The target is an N-acetyltransferase from Peribacillus frigoritolerans.

Target sequence: MRQERPEEYKTTEEVTQKAFLNEEYSDKKEHLLVNRIRKSEAFIPELSLVAIDQGNEIVGHILLSKITIVDNNKVVDSLALAPVSVAPDHQKKGIGSQLIHDALKKARKRKINISPQGIDLTINSLF

Starting minibinder sequence: MKKELEVKNADLFIDAARDPEKEEKKVKKDFEQVIVVTESGKKFPALILKDEDKYFLMIEPFPQ

The two are predicted to dock like this:
Amino acid sequence: MRQERPEEYKTTEEVTQKAFLNEEYSDKKEHLLVNRIRKSEAFIPELSLVAIDQGNEIVGHILLSKITIVDNNKVVDSLALAPVSVAPDHQKKGIGSQLIHDALKKARKRKINISPQGIDLTINSLF
Amino acid sequence: MKKELEVKNADLFIDAARDPEKEEKKVKKDFEQVIVVTESGKKFPALILKDEDKYFLMIEPFPQ
Repeated sequence: MRQERPEEYKTTEEVTQKAFLNEEYSDKKEHLLVNRIRKSEAFIPELSLVAIDQGNEIVGHILLSKITIVDNNKVVDSLALAPVSVAPDHQKKGIGSQLIHDALKKARKRKINISPQGIDLTINSLF
Repeated sequence: MKKELEVKNADLFIDAARDPEKEEKKVKKDFEQVIVVTESGKKFPALILKDEDKYFLMIEPFPQ
């Protein structure tokens, strides 16, 4: 599993679109969501990760992005995991869970300081 | 427990309001279902993982 490369964006969007074709509760627009996030200030390129099979083909994608949660008058900078995509022929093999695990691990290593003096959520403490 | 959780910039993740009760799904172990409330007042269900004092918000759908 590795960071997505910019030249792979189209391929990753195709994998994402195919991943949800049979999902009942999907609006089938998850590939549009990926593109929308990439163009937003929430995008974190180092946390856009792809799963690669033995043939060096992209078979999965996870995207973590910045969100802000308001909890009991506290503002907490956090991460959203959306979408998590696995190619149909590779589903039900634990790849989705591995993508989530590895993304959380990378997020833990990357220090994300939203404010130097305010509420500071360091990702490396999430594990 | 169906806690409502205000999330800034959550409109990025949804085009329209969803009915949280009609979109209930099987909850994985270690995740809690919450209702996200966006700045525009839209609501959608999500799963939250609390790791110490930090949150990861998992927004459906994801392949099983």

None of these binders was made or tested; all structures and binding effects are predictions.

Round 1 tries P45→S/K54→G, at two binder strand positions with no steady target contact. The predicted outcome is no real change in binding, so the starting design remains the incumbent, the best so far. The pose shifts, but neither new residue engages the target, which may explain the indifference.

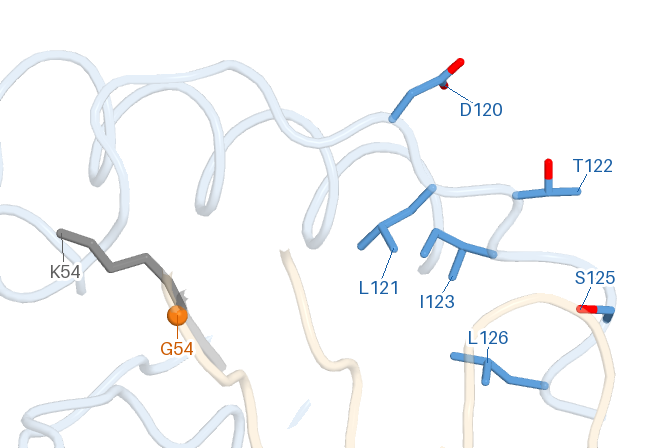
K54→G near target L121, T122 and I123, with the old side chain gray, the new residue orange and target residues blue. Dashes in these pictures mark polar contacts in a single prediction; a bond that most other predictions lack is treated as absent in the text.

Round 2 tries Y55→S/P61→L. Binder Y55 rests against target I69 and V76, while binder P61 grazes target V84. Introduced into the binder, the pair gives a predicted affinity that is conserved, and the incumbent stays. Serine loses the tyrosine's contacts and leucine remains marginal, but the pose shifts, and new contacts elsewhere may compensate.

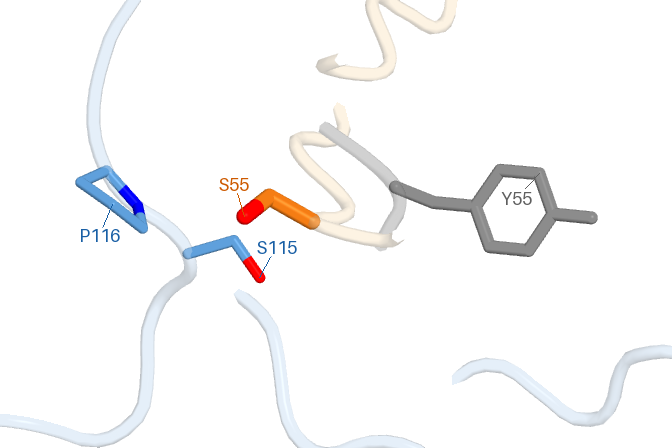
Y55→S near target S115 and P116, with the old binder laid onto the new pose.

Round 3 tries L49→Y/F56→Y/F62→Y. Binder L49 skims target L104, binder F56 lies against target L79, L81 and L104, and binder F62 has no steady partner. The variant's predicted affinity stays about level with the incumbent's, so it is not adopted. Binder Y49 meets target L104 more fully and binder Y56 adds target A107, apparently for little return.

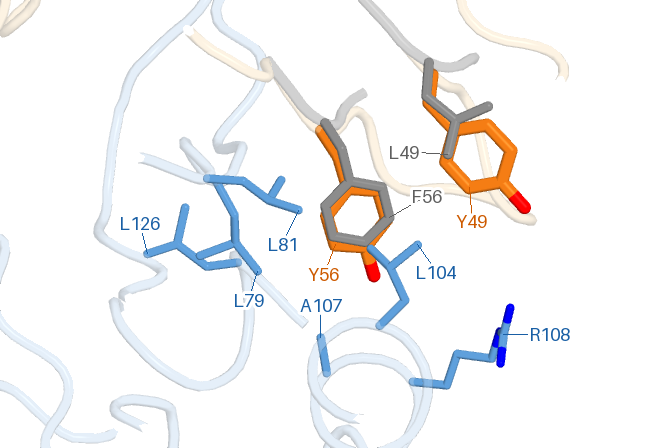
F56→Y and L49→Y with target L79, L81, L104 and A107.

Round 4 tries A16→V, at a binder loop position with no lasting target contact. For this binder, the replacement is predicted to help binding, and the variant becomes the incumbent. Valine nestles against target K29, E30 and L33. Its branched, nonpolar side chain probably fills space that alanine's methyl group leaves empty.

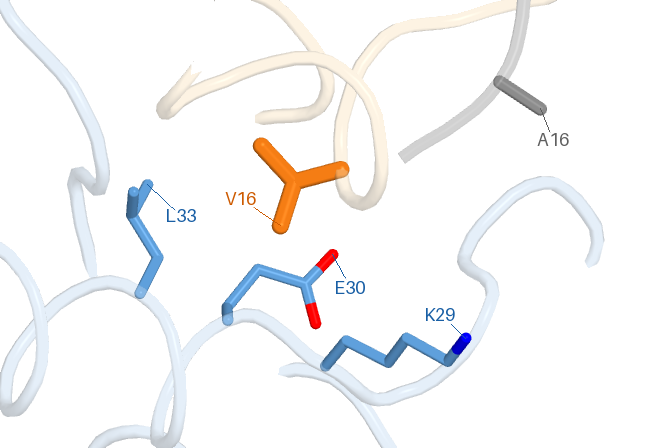
A16→V with target K29, E30 and L33, the old binder laid onto the new pose.

Round 5 tries K3→S/K50→E. Binder K3 forms a salt bridge with target D71, while binder K50 has no steady partner. The model says the pair leaves the interface about as strong, and the incumbent stays. Neither new residue holds the target. The lost bridge may be worth little, as is common where water competes for charges.

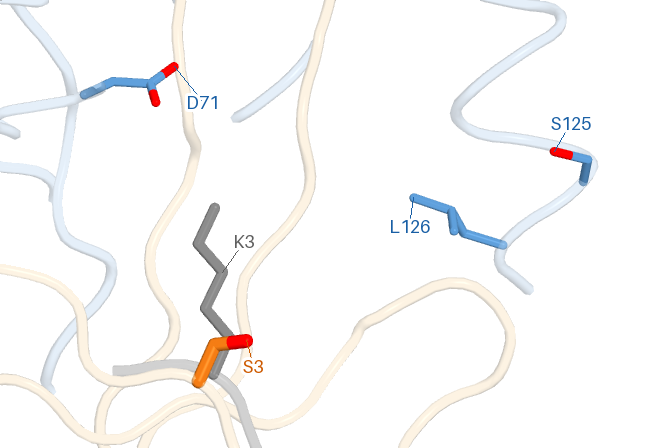
K3→S near target D71.

Round 6 tries E6→L/L49→T. Binder E6 touches target V70 and shares a backbone hydrogen bond with it; binder L49 skims target L104. The predicted outcome is a gain in binding, and both replacements are carried forward. Leucine keeps the glutamate's contacts, while threonine brushes target I123 and L126. A nonpolar neighbor plausibly suits the target's valine better than a charged one, though either replacement could be responsible.

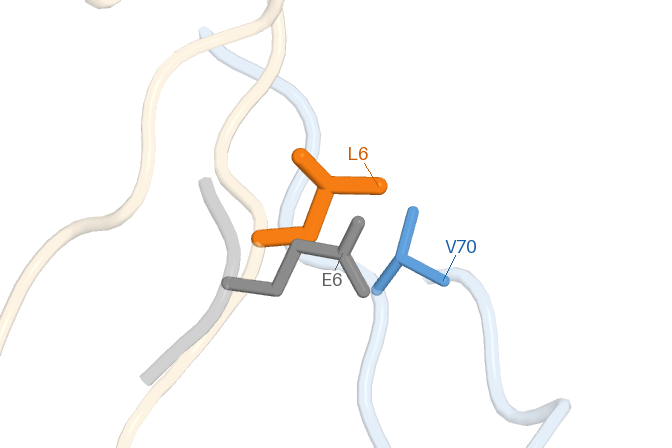
E6→L beside target V70.

Round 7 tries K8→L. Binder K8 lies against target T68, with their backbones hydrogen bonded. Introduced into the binder, leucine gives a predicted affinity that is compromised, and it is dropped. It keeps those contacts and adds target V70, but packing shifts elsewhere, with binder N9 leaving target I67. Such shifts may outweigh the local gain.

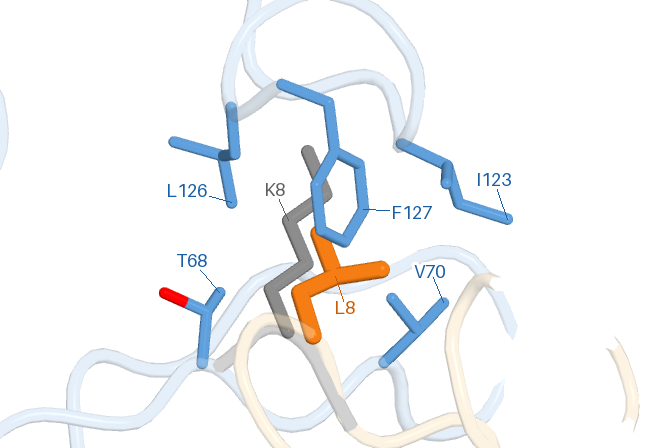
K8→L with target T68 and V70.

Round 8 tries L6→E/V16→A, restoring two starting residues. Binder L6 sits against target V70, and binder V16 against target K29, E30 and L33. The variant's predicted affinity sinks below the incumbent's, so it is set aside. Glutamate keeps only the backbone bond, and alanine scarcely reaches target L33. Lost nonpolar packing is the likely cause, in keeping with rounds 4 and 6.

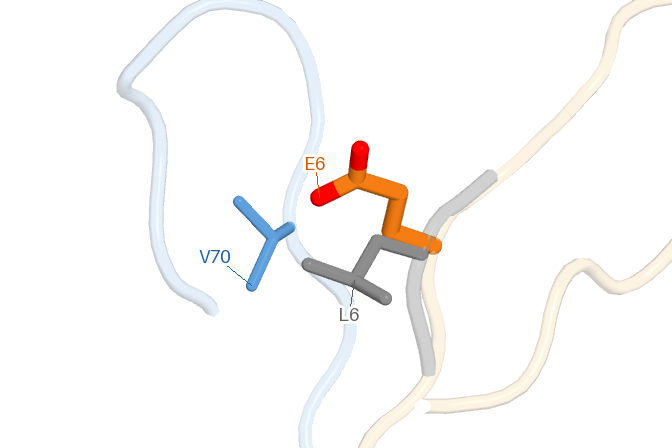
L6→E beside target V70.

Round 9 tries F13→M/K22→Q/F31→Y. Binder F13, on a helix, sits among target L33, I37, A80 and A82. Binder K22 grazes target Y25, and binder F31 grazes target I123 and L126. For this binder, the set is predicted to hinder binding, and the incumbent stands. Glutamine settles against target Y25, tyrosine finds no partner, and methionine retains only target A80. The hydrophobic pocket probably misses the aromatic ring, though that replacement is not isolated.

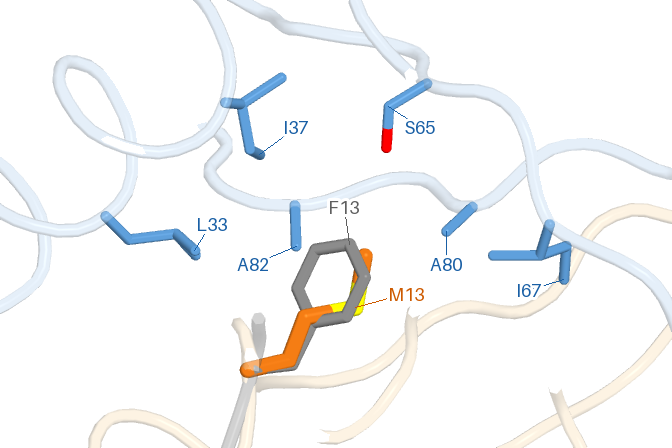
F13→M with target L33, I37, A80 and A82.

Round 10 tries V7→E in the binder's first strand, where valine contacts target I67. The model says this greatly weakens the interface, and it is rejected. The variant cannot be placed reliably, so its contacts are unknown. Forcing a charge against isoleucine likely strips away water without offering a polar partner in return.

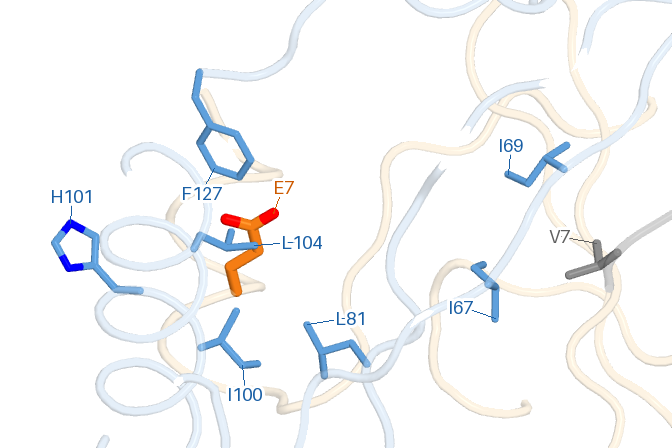
V7→E near target I67 and I69, with the variant laid onto the earlier design's pose.

Round 11 tries L5→H/N9→S/E60→R. Binder L5 touches target I69 and D71. Binder N9 bonds to the backbone of target K66 and touches target I67, while binder E60 lies against target F20 and the like-charged E30. The predicted outcome is a loss of binding, and the incumbent stays. Arginine gains a salt bridge to target E30 and a bond to target Y25's backbone, but histidine keeps only target I69, and serine loses the hydrogen bond. Those losses may outweigh the better charge pairing.

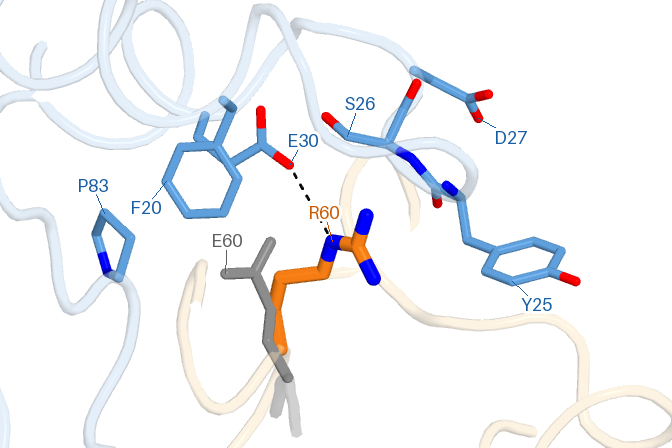
E60→R with target F20, Y25 and E30.

Round 12 tries D30→E/T49→L. Binder D30 rests on target L126, and binder T49 brushes target I123 and L126. Introduced together, the replacements compromise predicted affinity and are discarded. Glutamate has no steady contact, and leucine only skims target L104. Letting go of the region around target L126 may be the cost.

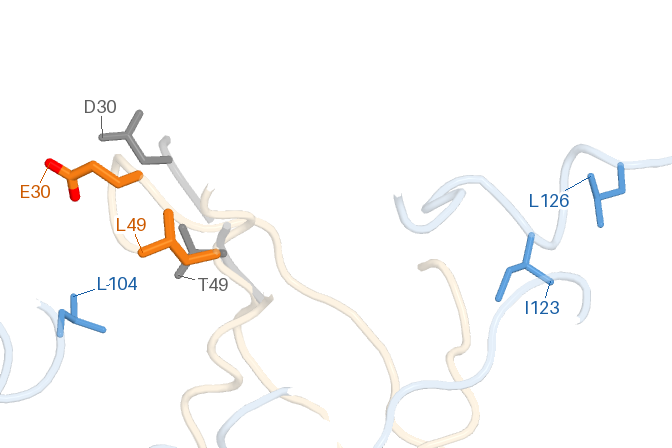
T49→L and D30→E near target L104, I123 and L126.

Round 13 tries L6→E/K54→G/F56→Y. Binder L6 covers target V70, and binder F56 meets target L79, L104 and A107. Binder K54 by now touches target A107 and I112 and bonds to target R110's backbone. The variant's affinity is expected to fall below that of the incumbent, which remains. Glutamate loses leucine's packing, glycine loses lysine's contacts, and tyrosine trades target A107 for L81 and N113. The last two replacements appeared in neutral rounds, which points to binder position 6, although the lysine now has more to lose.

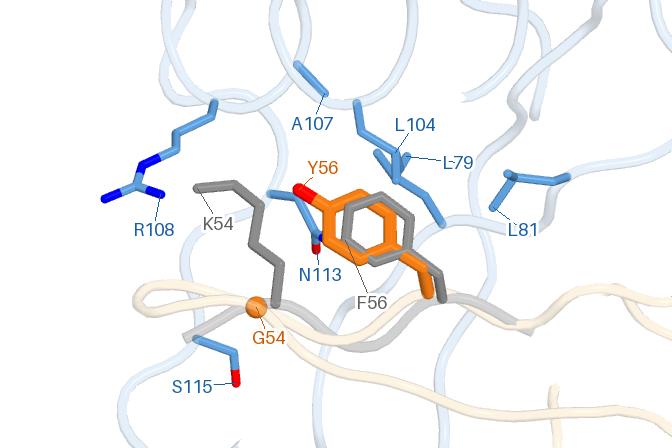
F56→Y and K54→G with target L79, L104, A107 and N113.

Round 14 tries K8→R, where the binder's lysine touches target T68 and pairs with its backbone. For this binder, arginine is predicted to hinder binding, so lysine stays. The contacts are unchanged and do not explain the result.

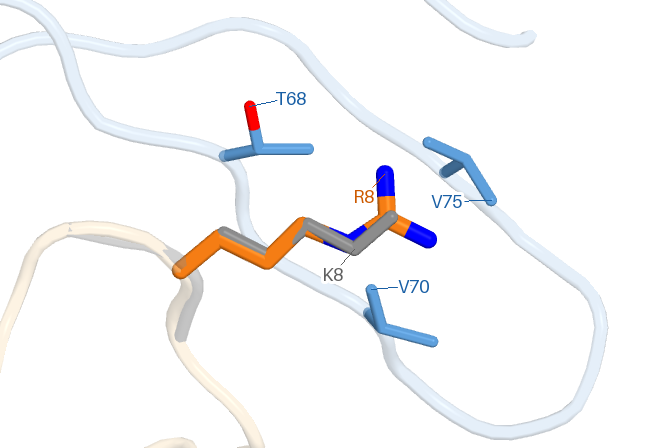
K8→R near target T68, V70 and V75.

Round 15 tries K8→R/K50→F/Q64→I. Binder K8 pairs with target T68, binder K50 grazes target I123, L126 and F127, and binder Q64 just reaches target K92. The model says the trio strengthens the interface, and all three enter the incumbent. Arginine adds target V70, phenylalanine meets target F127, and isoleucine tucks against target V84, V86 and G96. Since arginine alone was unfavorable, the gain probably comes from one or both of the new hydrophobic residues.

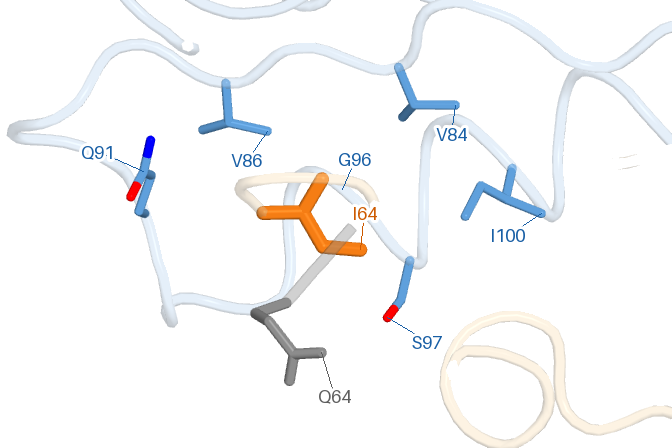
Q64→I with target V84, V86 and G96, the old binder laid onto the new pose.

Round 16 tries D15→A/F56→K. Binder D15 touches target K29 and forms a salt bridge with target R36; binder F56 lies on target L79, L104 and A107. The predicted outcome is a large loss of binding, and the incumbent holds. Alanine keeps target K29 but loses the bridge, while lysine sits against the two target leucines. Both the broken ion pair and a charge in oily surroundings could contribute.

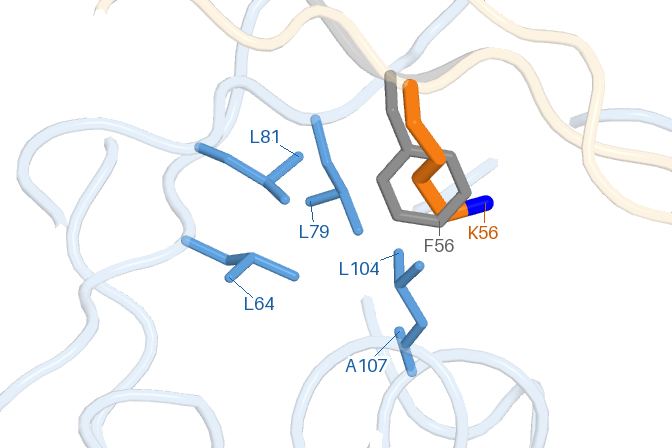
F56→K with target L79, L104 and A107.

Round 17 tries R8→W/F50→L. Binder R8 contacts target T68 and V70, and binder F50 contacts target F127. Introduced into the binder, the pair severely compromises predicted affinity and is dropped. Tryptophan keeps arginine's contacts, leucine loses the target, and binder R18 loses its salt bridge to target D27. The missing aromatic contact may matter, but so may tryptophan's bulk at a position already sensitive to change.

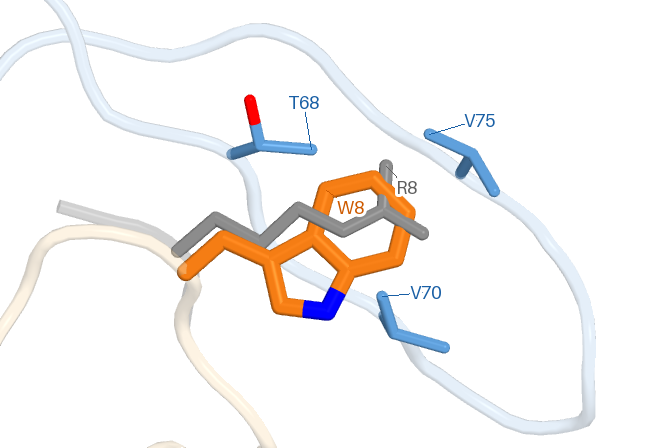
R8→W with target T68 and V70.

Round 18 tries F13→S/R18→Y/I64→V. Binder F13 fills the pocket around target L33, binder R18 holds target Y25 and D27, and binder I64 covers target V84, V86 and G96. The variant's predicted affinity sinks far below the incumbent's. Serine hardly reaches target L33, tyrosine disengages, and valine exchanges its packing for a backbone bond to target K92. Any of these losses could contribute.

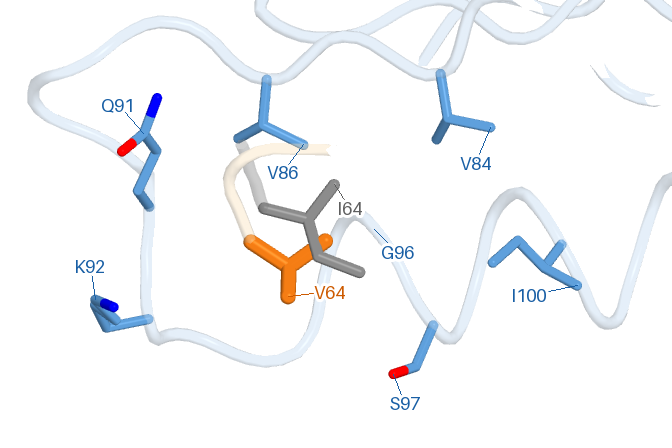
I64→V with target V84, V86, K92 and G96.

The best design overall is the incumbent from round 15, carrying E6→L/K8→R/A16→V/L49→T/K50→F/Q64→I. It is predicted to bind far better than the starting design, with a confidently modelled interface.

Final sequence: MKKELLVRNADLFIDVARDPEKEEKKVKKDFEQVIVVTESGKKFPALITFDEDKYFLMIEPFPI

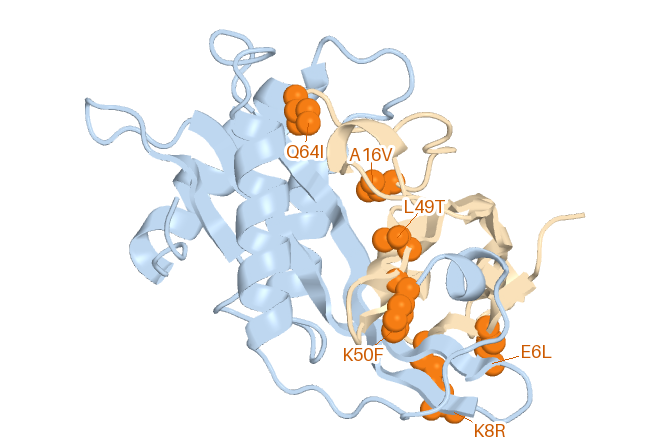
The final complex, with the target pale blue, the binder pale orange and side chains that differ from the start as orange spheres.

The predictions favor a binder that pairs its strands with the target's and surrounds them with nonpolar packing. Binder positions 6 and 8 make backbone bonds to target V70 and T68, while binder Y55 and L57 pair with the target strand bearing L79 and L81. The clearest side-chain preferences, from single replacements, are for valine at binder position 7, against target I67, and at binder position 16, against target L33.

Combined replacements suggest, less directly, aromatic rings at binder positions 13, 50 and 56, facing the target's L33 pocket, F127 and the L79 and L104 patch respectively. They also point to the binder's aliphatic L6 and I64, its small T49, and its D15 and R18 as charge partners for target R36 and D27.

The predictions disfavor charges against nonpolar patches, as at binder positions 7 and probably 6 and 56, and smaller side chains where a pocket is already filled. Extra hydrophobic contact is not always rewarded: at binder position 8, neither leucine nor arginine alone matches lysine, even though arginine is carried into the best design.